Biochemist: Our starting design is a 94-residue minibinder against a heavy-metal chelation domain-containing protein from Syntrophorhabdaceae.

Target: MILSETIHIIKNLYGEGLKDVVIDRLVLGVFFTGVKLSTGYGGVSYTPIAELHNNPCCGSMSFPKPGAGNFRGTSVHEILNEPAGSPLLNTVRLVILNALSPPFLTRERYKITYDRDVLNAADVQSMKKVAMVGAFTPFLDVFKKRSDIELYVLEKKTQSFREDEAQYYVPSERAGEIIPRCDTVIITGATVANGTIGQLLTYTRPDAKVIVTGPTVSFLPDALFERNVKIVGGTIVTNVDRALDLLAEGAGAYQLFGTCVRKINIVREDKSRQDES

Starting binder: MKDPDDYSDAELRFELAERIHNRDKDGISNKDLAELVFSNERLRDAFADYVSRFTFDDLPRTPEEALAYLDSAPQLTDEEFEDYFGDDLEAARQ

This is the structural model for those sequences.
């Protein structure tokens, strides 16, 4: 749905030229996956380590094609035409979309800011009832200083939490109860990768400030904007070769941002041009 | 650096960013800088703002975590520093 619509938009923007775009390099790092395309553009996304571990190759040796050693030179058009058959291919499809999007992430098409946290693009003082899907420590630190905020962090109980923040955590199963009550909903981009974002967005009330953020959601935001999302916070890769070299050595965010990758915030505008297709 | 209480918030954010940028030239170790940041709540807030420009999830919340960040993060060029913090300098001068 969101991914299939995004792929459709990209196919229309590239036209027949998409068939000539191939993977030049793919790096599956322990924190981030990165790709360089024959266009010279790159993209990054979180590596879904838990999902990769839960799909062991040794019990079933059925890998979707292409597999390791065969990604270079593979057509992105072919990869995008088929649903992902594995967490690996889903990750590769997402990072390809993040690499295909930058030529069209322009201030002519979108309202864009760079190099700032996504909350800087929002009116934080107006937020009163906040749901966070995923634990964002920078946002927790902002919100817990305010006695006038009702804060809910929707998370699975399989992760550690700080003792002083336990009061904010709510089981993710309660999303349908909690989110409709909130004037603000902040959603991790990981929900695009695991396929839960569509359902979560149906819970948001039309007037809510809905924010989706993380490196995984660095693709064209149009399908998200059609589903009540107001702000998307993602990434642009500015030095693709260096980023991939760092990822091959296991780099995390601390090594990538500032020099190889920069933050991009895309704010939904009046949608007259987006409604015509 | 003067007493943090003598700075506006904009001045403090820029002053801290500049110290981070120039730490090698000024002979300030990452360990000393991490300890300085956690000596004062307003410096911690300014550091949180700094790091939030470069992370989605990982905000240093202890001196040990700040040291790990400072040891891991690449040095910005002067041009990159201006791109990230030029507006903060302008705000600090107001």
């Amino acid at each position: 749905m969101i991914l299939s619509e995004t792929i459709h938009i990209i196919k229309n923007l590239y036209g027949e030229g998409l068939k000539d775009v191939v993977i030049d390099r793919l790096v599956l790092g322990v924190f981030f996956t990165g790709v360089k395309l024959s266009t010279g553009y790159g993209g990054v996304s979180y590596t879904p380590i838990a999902e990769l571990h839960n799909n062991p190759c040794c019990g079933s040796m059925s890998f979707p094609k292409p597999g390791a050693g065969n990604f270079r030179g593979t057509s992105v058009h072919e990869i995008l035409n088929e649903p992902a058959g594995s967490p690996l291919l889903n990750t590769v499809r997402l990072v390809i979309l993040n690499a295909l999007s930058p030529p069209f992430l322009t201030r002519e098409r979108y309202k864009i800011t760079y190099d700032r946290d996504v909350l800087n693009a929002a009116d934080v003082q107006s937020m009163k009832k906040v749901a966070m899907v995923g634990a964002f420590t920078p946002f927790l630190d902002v919100f817990k200083k305010r006695s006038d905020i009702e804060l809910y962090v929707l998370e699975k109980k399989t992760q550690s939490f700080r003792e002083d923040e336990a009061q904010y955590y709510v089981p993710s199963e309660r999303a349908g109860e909690i989110i409709p009550r909130c004037d603000t909903v902040i959603i991790t981009g990981a929900t695009v990768a695991n396929g839960t974002i569509g359902q979560l967005l149906t819970y948001t009330r039309p007037d809510a400030k809905v924010i989706v953020t993380g490196p995984t959601v660095s693709f064209l935001p149009d399908a998200l904007f059609e589903r009540n999302v107001k702000i998307v916070g993602g990434t642009i890769v500015t030095n693709v070769d260096r980023a991939l070299d760092l990822l091959a050595e296991g780099a995390g965010a601390y090594q990538l941002f500032g020099t190889c990758v920069r933050k991009i915030n895309i704010v939904r505008e009046d949608k007259s041009r987006q409604d015509e297709s | 650096m003067k007493d943090p209480d003598d700075y506006s918030d904009a001045e403090l954010r820029f002053e801290l960013a500049e110290r981070i940028h120039n730490r090698d030239k000024d002979g300030i170790s990452n360990k000393d800088l991490a300890e300085l940041v956690f000596s004062n709540e307003r410096l911690r807030d300014a550091f949180a703002d700094y790091v939030s420009r470069f992370t989605f999830d990982d905000l240093p919340r202890t001196p040990e975590e700040a040291l790990a960040y400072l040891d891991s993060a690449p040095q910005l060029t002067d041009e990159e520093f201006e791109d990230y913090f030029g507006d903060d300098l302008e705000a600090a001068r107001q």

How does it sit?

Structural biologist: All structures and binding outcomes here are computed predictions, not measurements. The binder's loop after helix 3 sets F56 against target G214, P215, G234, T235, F257 and K263, while its R61 pairs with target D141 and E165. Helix 4 rests on target Y254, and helix 5 reaches target D115 and R116.

Biochemist: Binder loop residue A73 grazes target Y254. Does A73G do anything to predicted binding at all?

Structural biologist: Yes, it weakens it. G73 still grazes Y254, but binder S72 loses its packing there, although new contacts form elsewhere. Glycine may make the loop too flexible. The starting design remains our baseline.

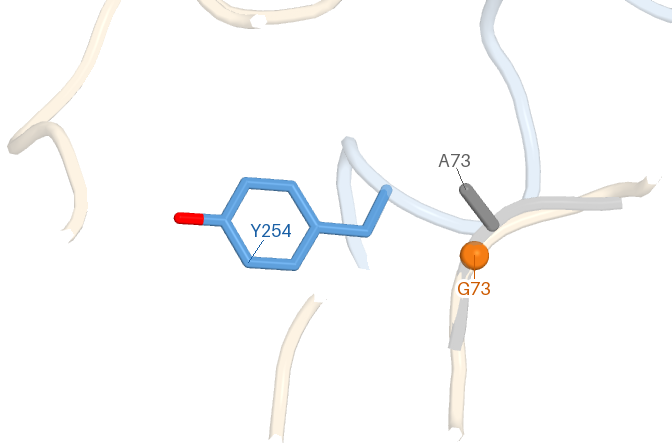
A73G beside target Y254, with the old side chain gray, the new one orange and the target's residues blue. Here and below, any dashes link polar atoms that lie close in one sampled model; a bond that most other predictions lack is treated as absent in the text.

Biochemist: Besides R61 with its salt bridges, the binder has loop P74 on target Q255 and T259, and helix 5's Y84 on target D115 and G258. Relative to the baseline, is R61K+P74R+Y84M tighter or looser?

Structural biologist: Looser, the prediction says, so it is dropped. K61 keeps the bridge to D141 but loses E165, R74 loses Q255, and M84 loses G258. Any of these losses could contribute.

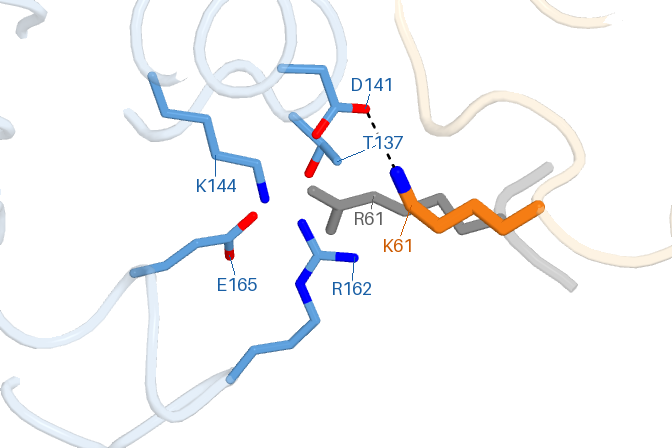
R61K with target T137, D141, K144, R162 and E165.

Biochemist: Binder S52, in helix 3, makes a backbone hydrogen bond to target K263. In the following loop, D58 brushes target T137 and Y254, and L59 leans on target P138. Any binding benefit from S52E+D58N+L59A?

Structural biologist: None. It's a large predicted liability, and the baseline stays. No reliable bound arrangement emerges, so contacts cannot explain it. Trimming the leucine plausibly removes support from the loop.

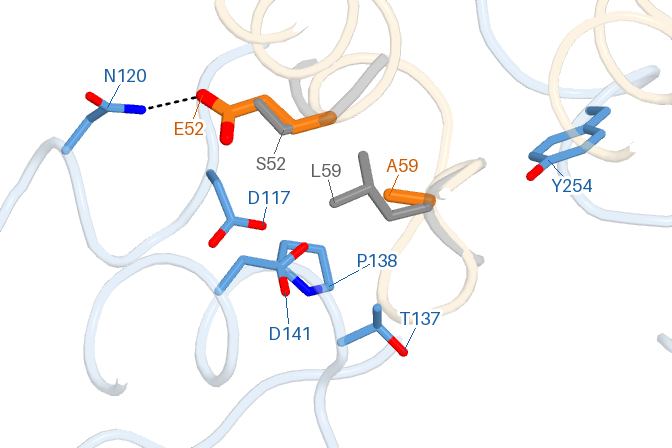
S52E and L59A with target D117, N120, T137, P138, D141 and Y254.

Biochemist: Binder A48 in helix 3, and A68 and L70 in helix 4, have no lasting target contact. Is A48S+A68L+L70F affinity-enhancing, affinity-reducing or affinity-neutral?

Structural biologist: Affinity-enhancing, as modelled, and it becomes the baseline. None of the new side chains steadily touches the target. Binder S52 gains packing on target D117, while binder T55 loses target Y254. That hardly explains the gain; perhaps the binder's own helices pack better.

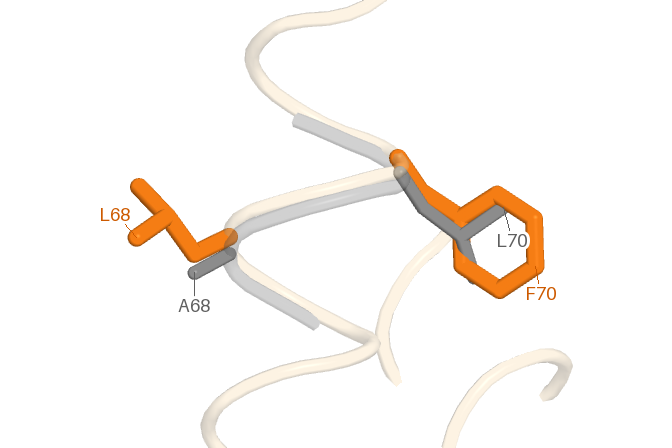
A68L and L70F, with no target residue near enough to draw.

Biochemist: Binder F54, in helix 3, lies on target F257 and G258. F56 occupies its pocket, now touching target G233 too, and helix 5's E80 skims target G258 and T259. True or false: F54A+F56Y+E80F makes a weaker binder.

Structural biologist: True, it is predicted to be far weaker, with no dependable placement, and is discarded. Losing F54's ring or pushing a hydroxyl into F56's pocket could be responsible, but the replacements cannot be separated.

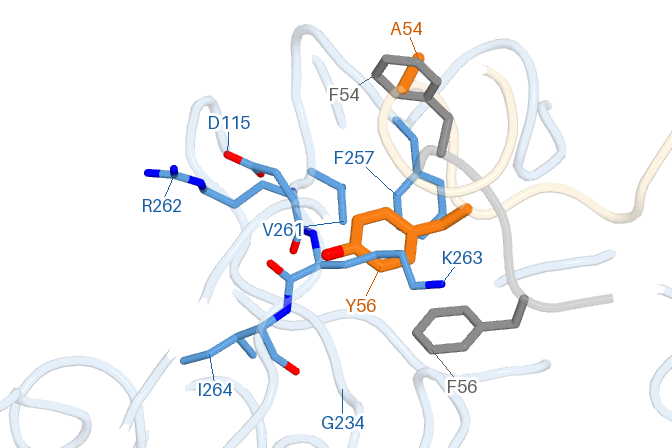
F56Y and F54A laid onto the earlier design's pose, near target residues including G234, F257 and K263.

Biochemist: Binder S52 now touches target D117 and K263. Binder D58 and helix 4's S72 both rest on target Y254, with D58 adding a backbone hydrogen bond. Does S52E+D58N+S72G enhance binding?

Structural biologist: No, it reduces predicted binding, so the baseline holds. E52 hydrogen-bonds to target N120 but brings its negative charge near D117. N58 only brushes Y254, and G72 trades it for a backbone bond to target Q255. Repulsion and lost packing may outweigh the new bonds. Since this variant still docks, L59A looks more suspect in the earlier collapse, though the backgrounds differ.

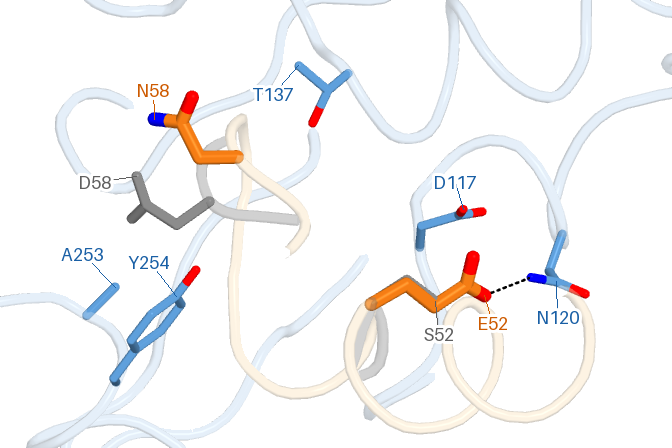
S52E and D58N with target D117, N120, T137, A253 and Y254.

Biochemist: Binder F54 covers target F257 and G258, binder S72 meets target Y254, and helix 5's D88 forms a salt bridge with target R116. Does F54L+S72A+D88N change binding at all?

Structural biologist: Yes, computed binding weakens sharply, and the variant is set aside. Its position is too uncertain to read contacts. Both variants lacking F54 fare badly, hinting that the ring matters, but neither isolates it.

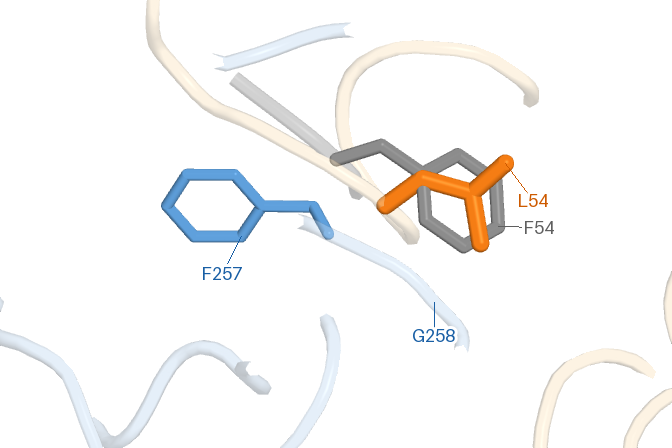
F54L laid onto the earlier design's pose, beside target F257 and G258.

Biochemist: Take binder F56 in its pocket, R61 bridging target D141 and E165, and D88 bridging target R116. Is F56I+R61L+D88E tighter or looser than the baseline?

Structural biologist: Much looser in the prediction, so it isn't kept. I56 retains target P215 and F257 but shifts toward F32, Y46 and A253. L61 loses both salt bridges, whereas E88 keeps the one to R116. That makes the first two replacements the likelier causes.

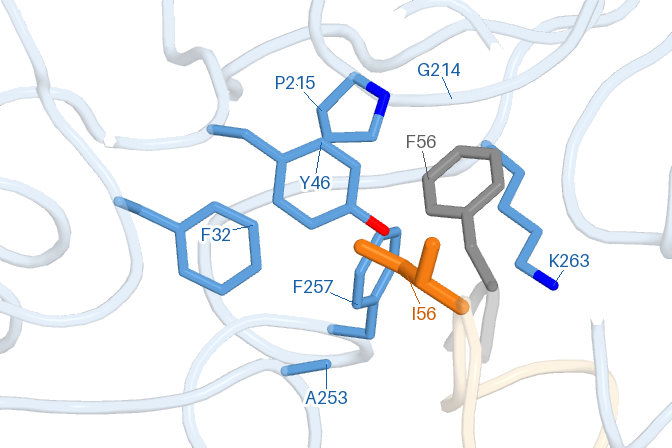
F56I with target F32, Y46, G214, P215, A253, F257 and K263.

Biochemist: Binder V51, in helix 3, has no persistent target contact. Its A73 grazes target Y254, and its P74 sits on target Q255 and T259. Any benefit from V51A+A73D+P74D?

Structural biologist: None. It's a predicted liability, leaving the baseline unchanged. A51 and D73 only skim Y254. D74 keeps the packing, hydrogen-bonds to T259 and bridges to target R242, yet binder D58 and S72 lose their packing on Y254. That loss, or giving up proline's rigidity, may cancel the gains.

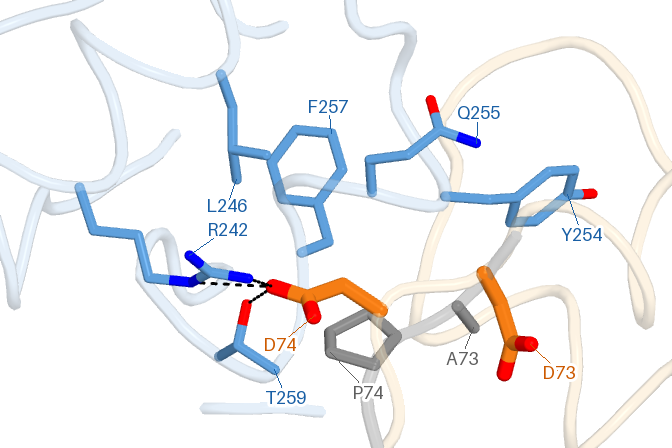
P74D and A73D near target residues including R242, Y254, Q255 and T259.

Biochemist: Again, binder F56 fills its pocket, S72 meets target Y254, and E80 skims target G258 and T259. True or false: F56S+S72K+E80S weakens binding.

Structural biologist: True, modelled binding falls steeply, with no trustworthy docking, so it is dropped. Small, polar serine probably cannot fill phenylalanine's space, although the other replacements may contribute.

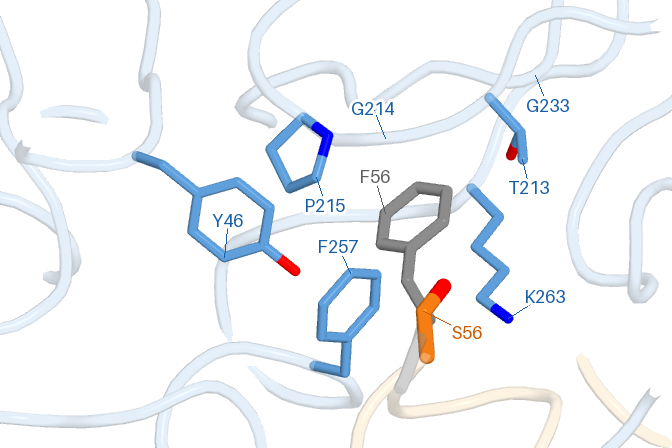
F56S near target residues including G214, P215, G233, F257 and K263.

Biochemist: Binder loop residue T55 makes just a backbone hydrogen bond to target K263. Does T55L enhance binding?

Structural biologist: Yes, it greatly enhances predicted binding and becomes the baseline. L55 keeps that bond and nestles against target A253, Y254 and F257. Leucine likely suits this hydrophobic patch better than shorter, polar threonine. Binder L68 also reaches Y254 as binder D58 lets go, and binder D83 pairs with target R262.

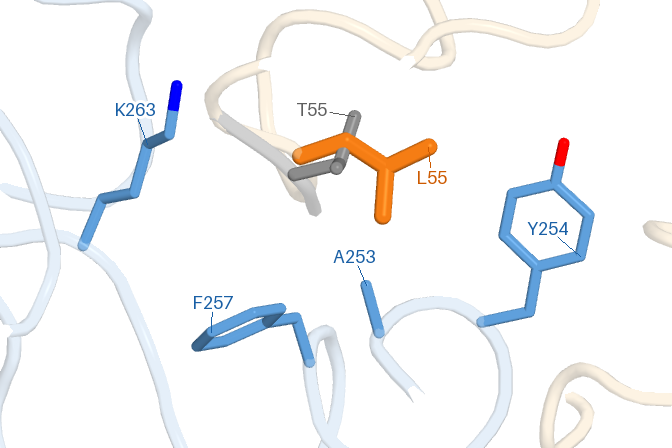
T55L with target A253, Y254, F257 and K263.

Biochemist: Binder R61 lies against target T137 and R162 and bridges D141 and E165, close to the positive charges of K144 and R162. How would you categorise R61M: affinity-enhancing, reducing or neutral?

Structural biologist: Strongly affinity-reducing, as computed, so arginine stays. M61 preserves the packing but loses the salt bridges, and binder D57 loses its hydrogen bond to target Y46. Pairing with the acids apparently outweighs the nearby repulsion.

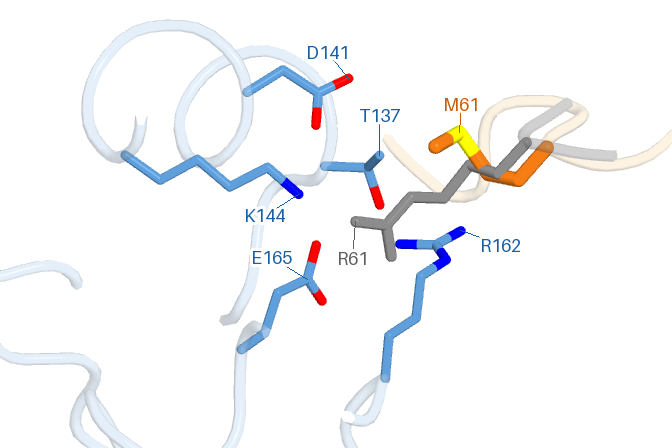
R61M with target T137, D141, K144, R162 and E165.

Biochemist: Binder L59 leans on target P138 and makes a backbone hydrogen bond to T137. True or false: L59M makes a weaker binder.

Structural biologist: False; predicted binding barely shifts, and the baseline keeps leucine. M59 makes the same contacts, suggesting that a similarly sized hydrophobic side chain suffices.

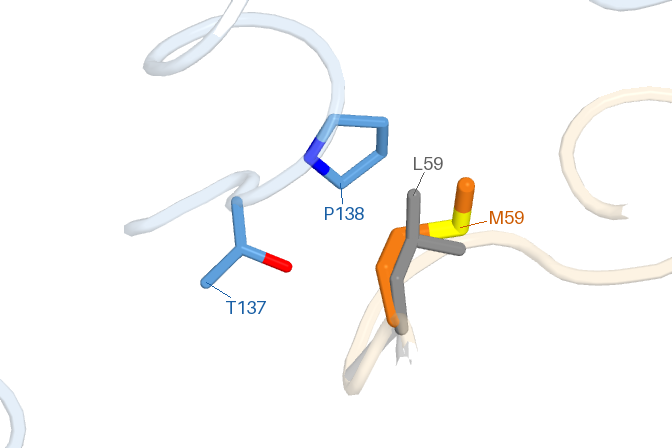
L59M with target T137 and P138.

Biochemist: Binder F54 covers target F257 and G258, loop residue D57 hydrogen-bonds to target Y46 and T137, and L68 touches target Y254. Does F54H+D57A+L68M improve binding?

Structural biologist: No, it reduces predicted binding and is not retained. H54 and M68 keep their packing partners, while A57 loses the hydrogen bonds and only brushes target A135 and T137. D57A is the likeliest cause, though it isn't isolated.

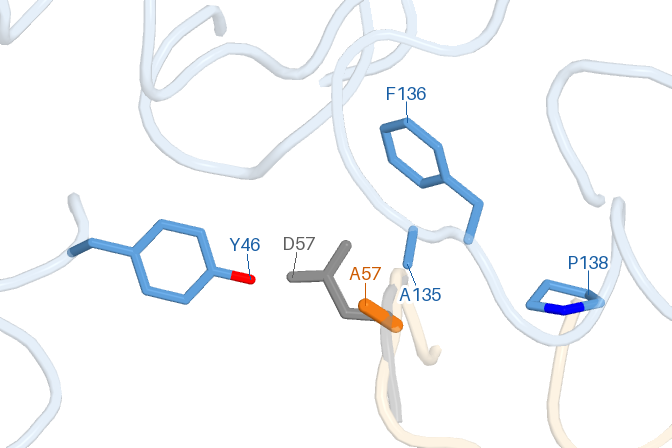
D57A with target Y46, A135, F136 and P138.

Biochemist: Which design comes out best overall?

Structural biologist: The one carrying A48S+T55L+A68L+L70F, predicted to bind far better than the start, with a confidently modelled interface.

Final binder: MKDPDDYSDAELRFELAERIHNRDKDGISNKDLAELVFSNERLRDAFSDYVSRFLFDDLPRTPEEALLYFDSAPQLTDEEFEDYFGDDLEAARQ

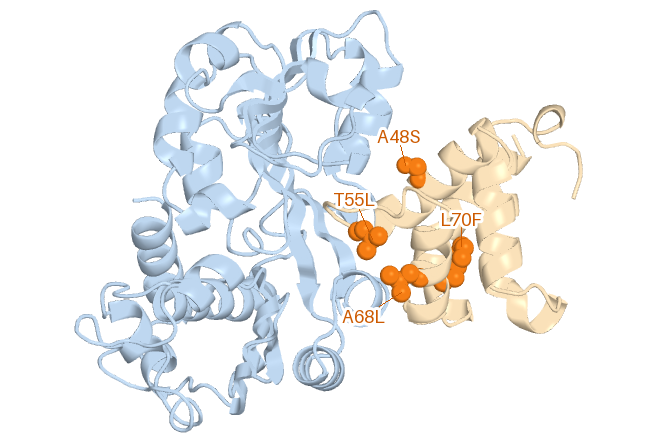
The final complex, with the target pale blue, the binder pale orange and side chains differing from the start as orange spheres.

Biochemist: What does this target want from a binder?

Structural biologist: The predictions most clearly favor leucine at binder position 55, against target A253, Y254 and F257, and arginine at 61, facing target D141 and E165. Position 59 accepts leucine or methionine. Combined replacements suggest, less firmly, phenylalanine at 56, an aromatic ring at 54 and aspartate at 57, with binder S48, L68 and F70 favored as a group.

They argue against removing the charge at 61 or putting glycine at 73 and, more tentatively, against reshaping F56 or placing an acid beside target D117. They also caution against assuming that extra polar bonds make up for lost packing.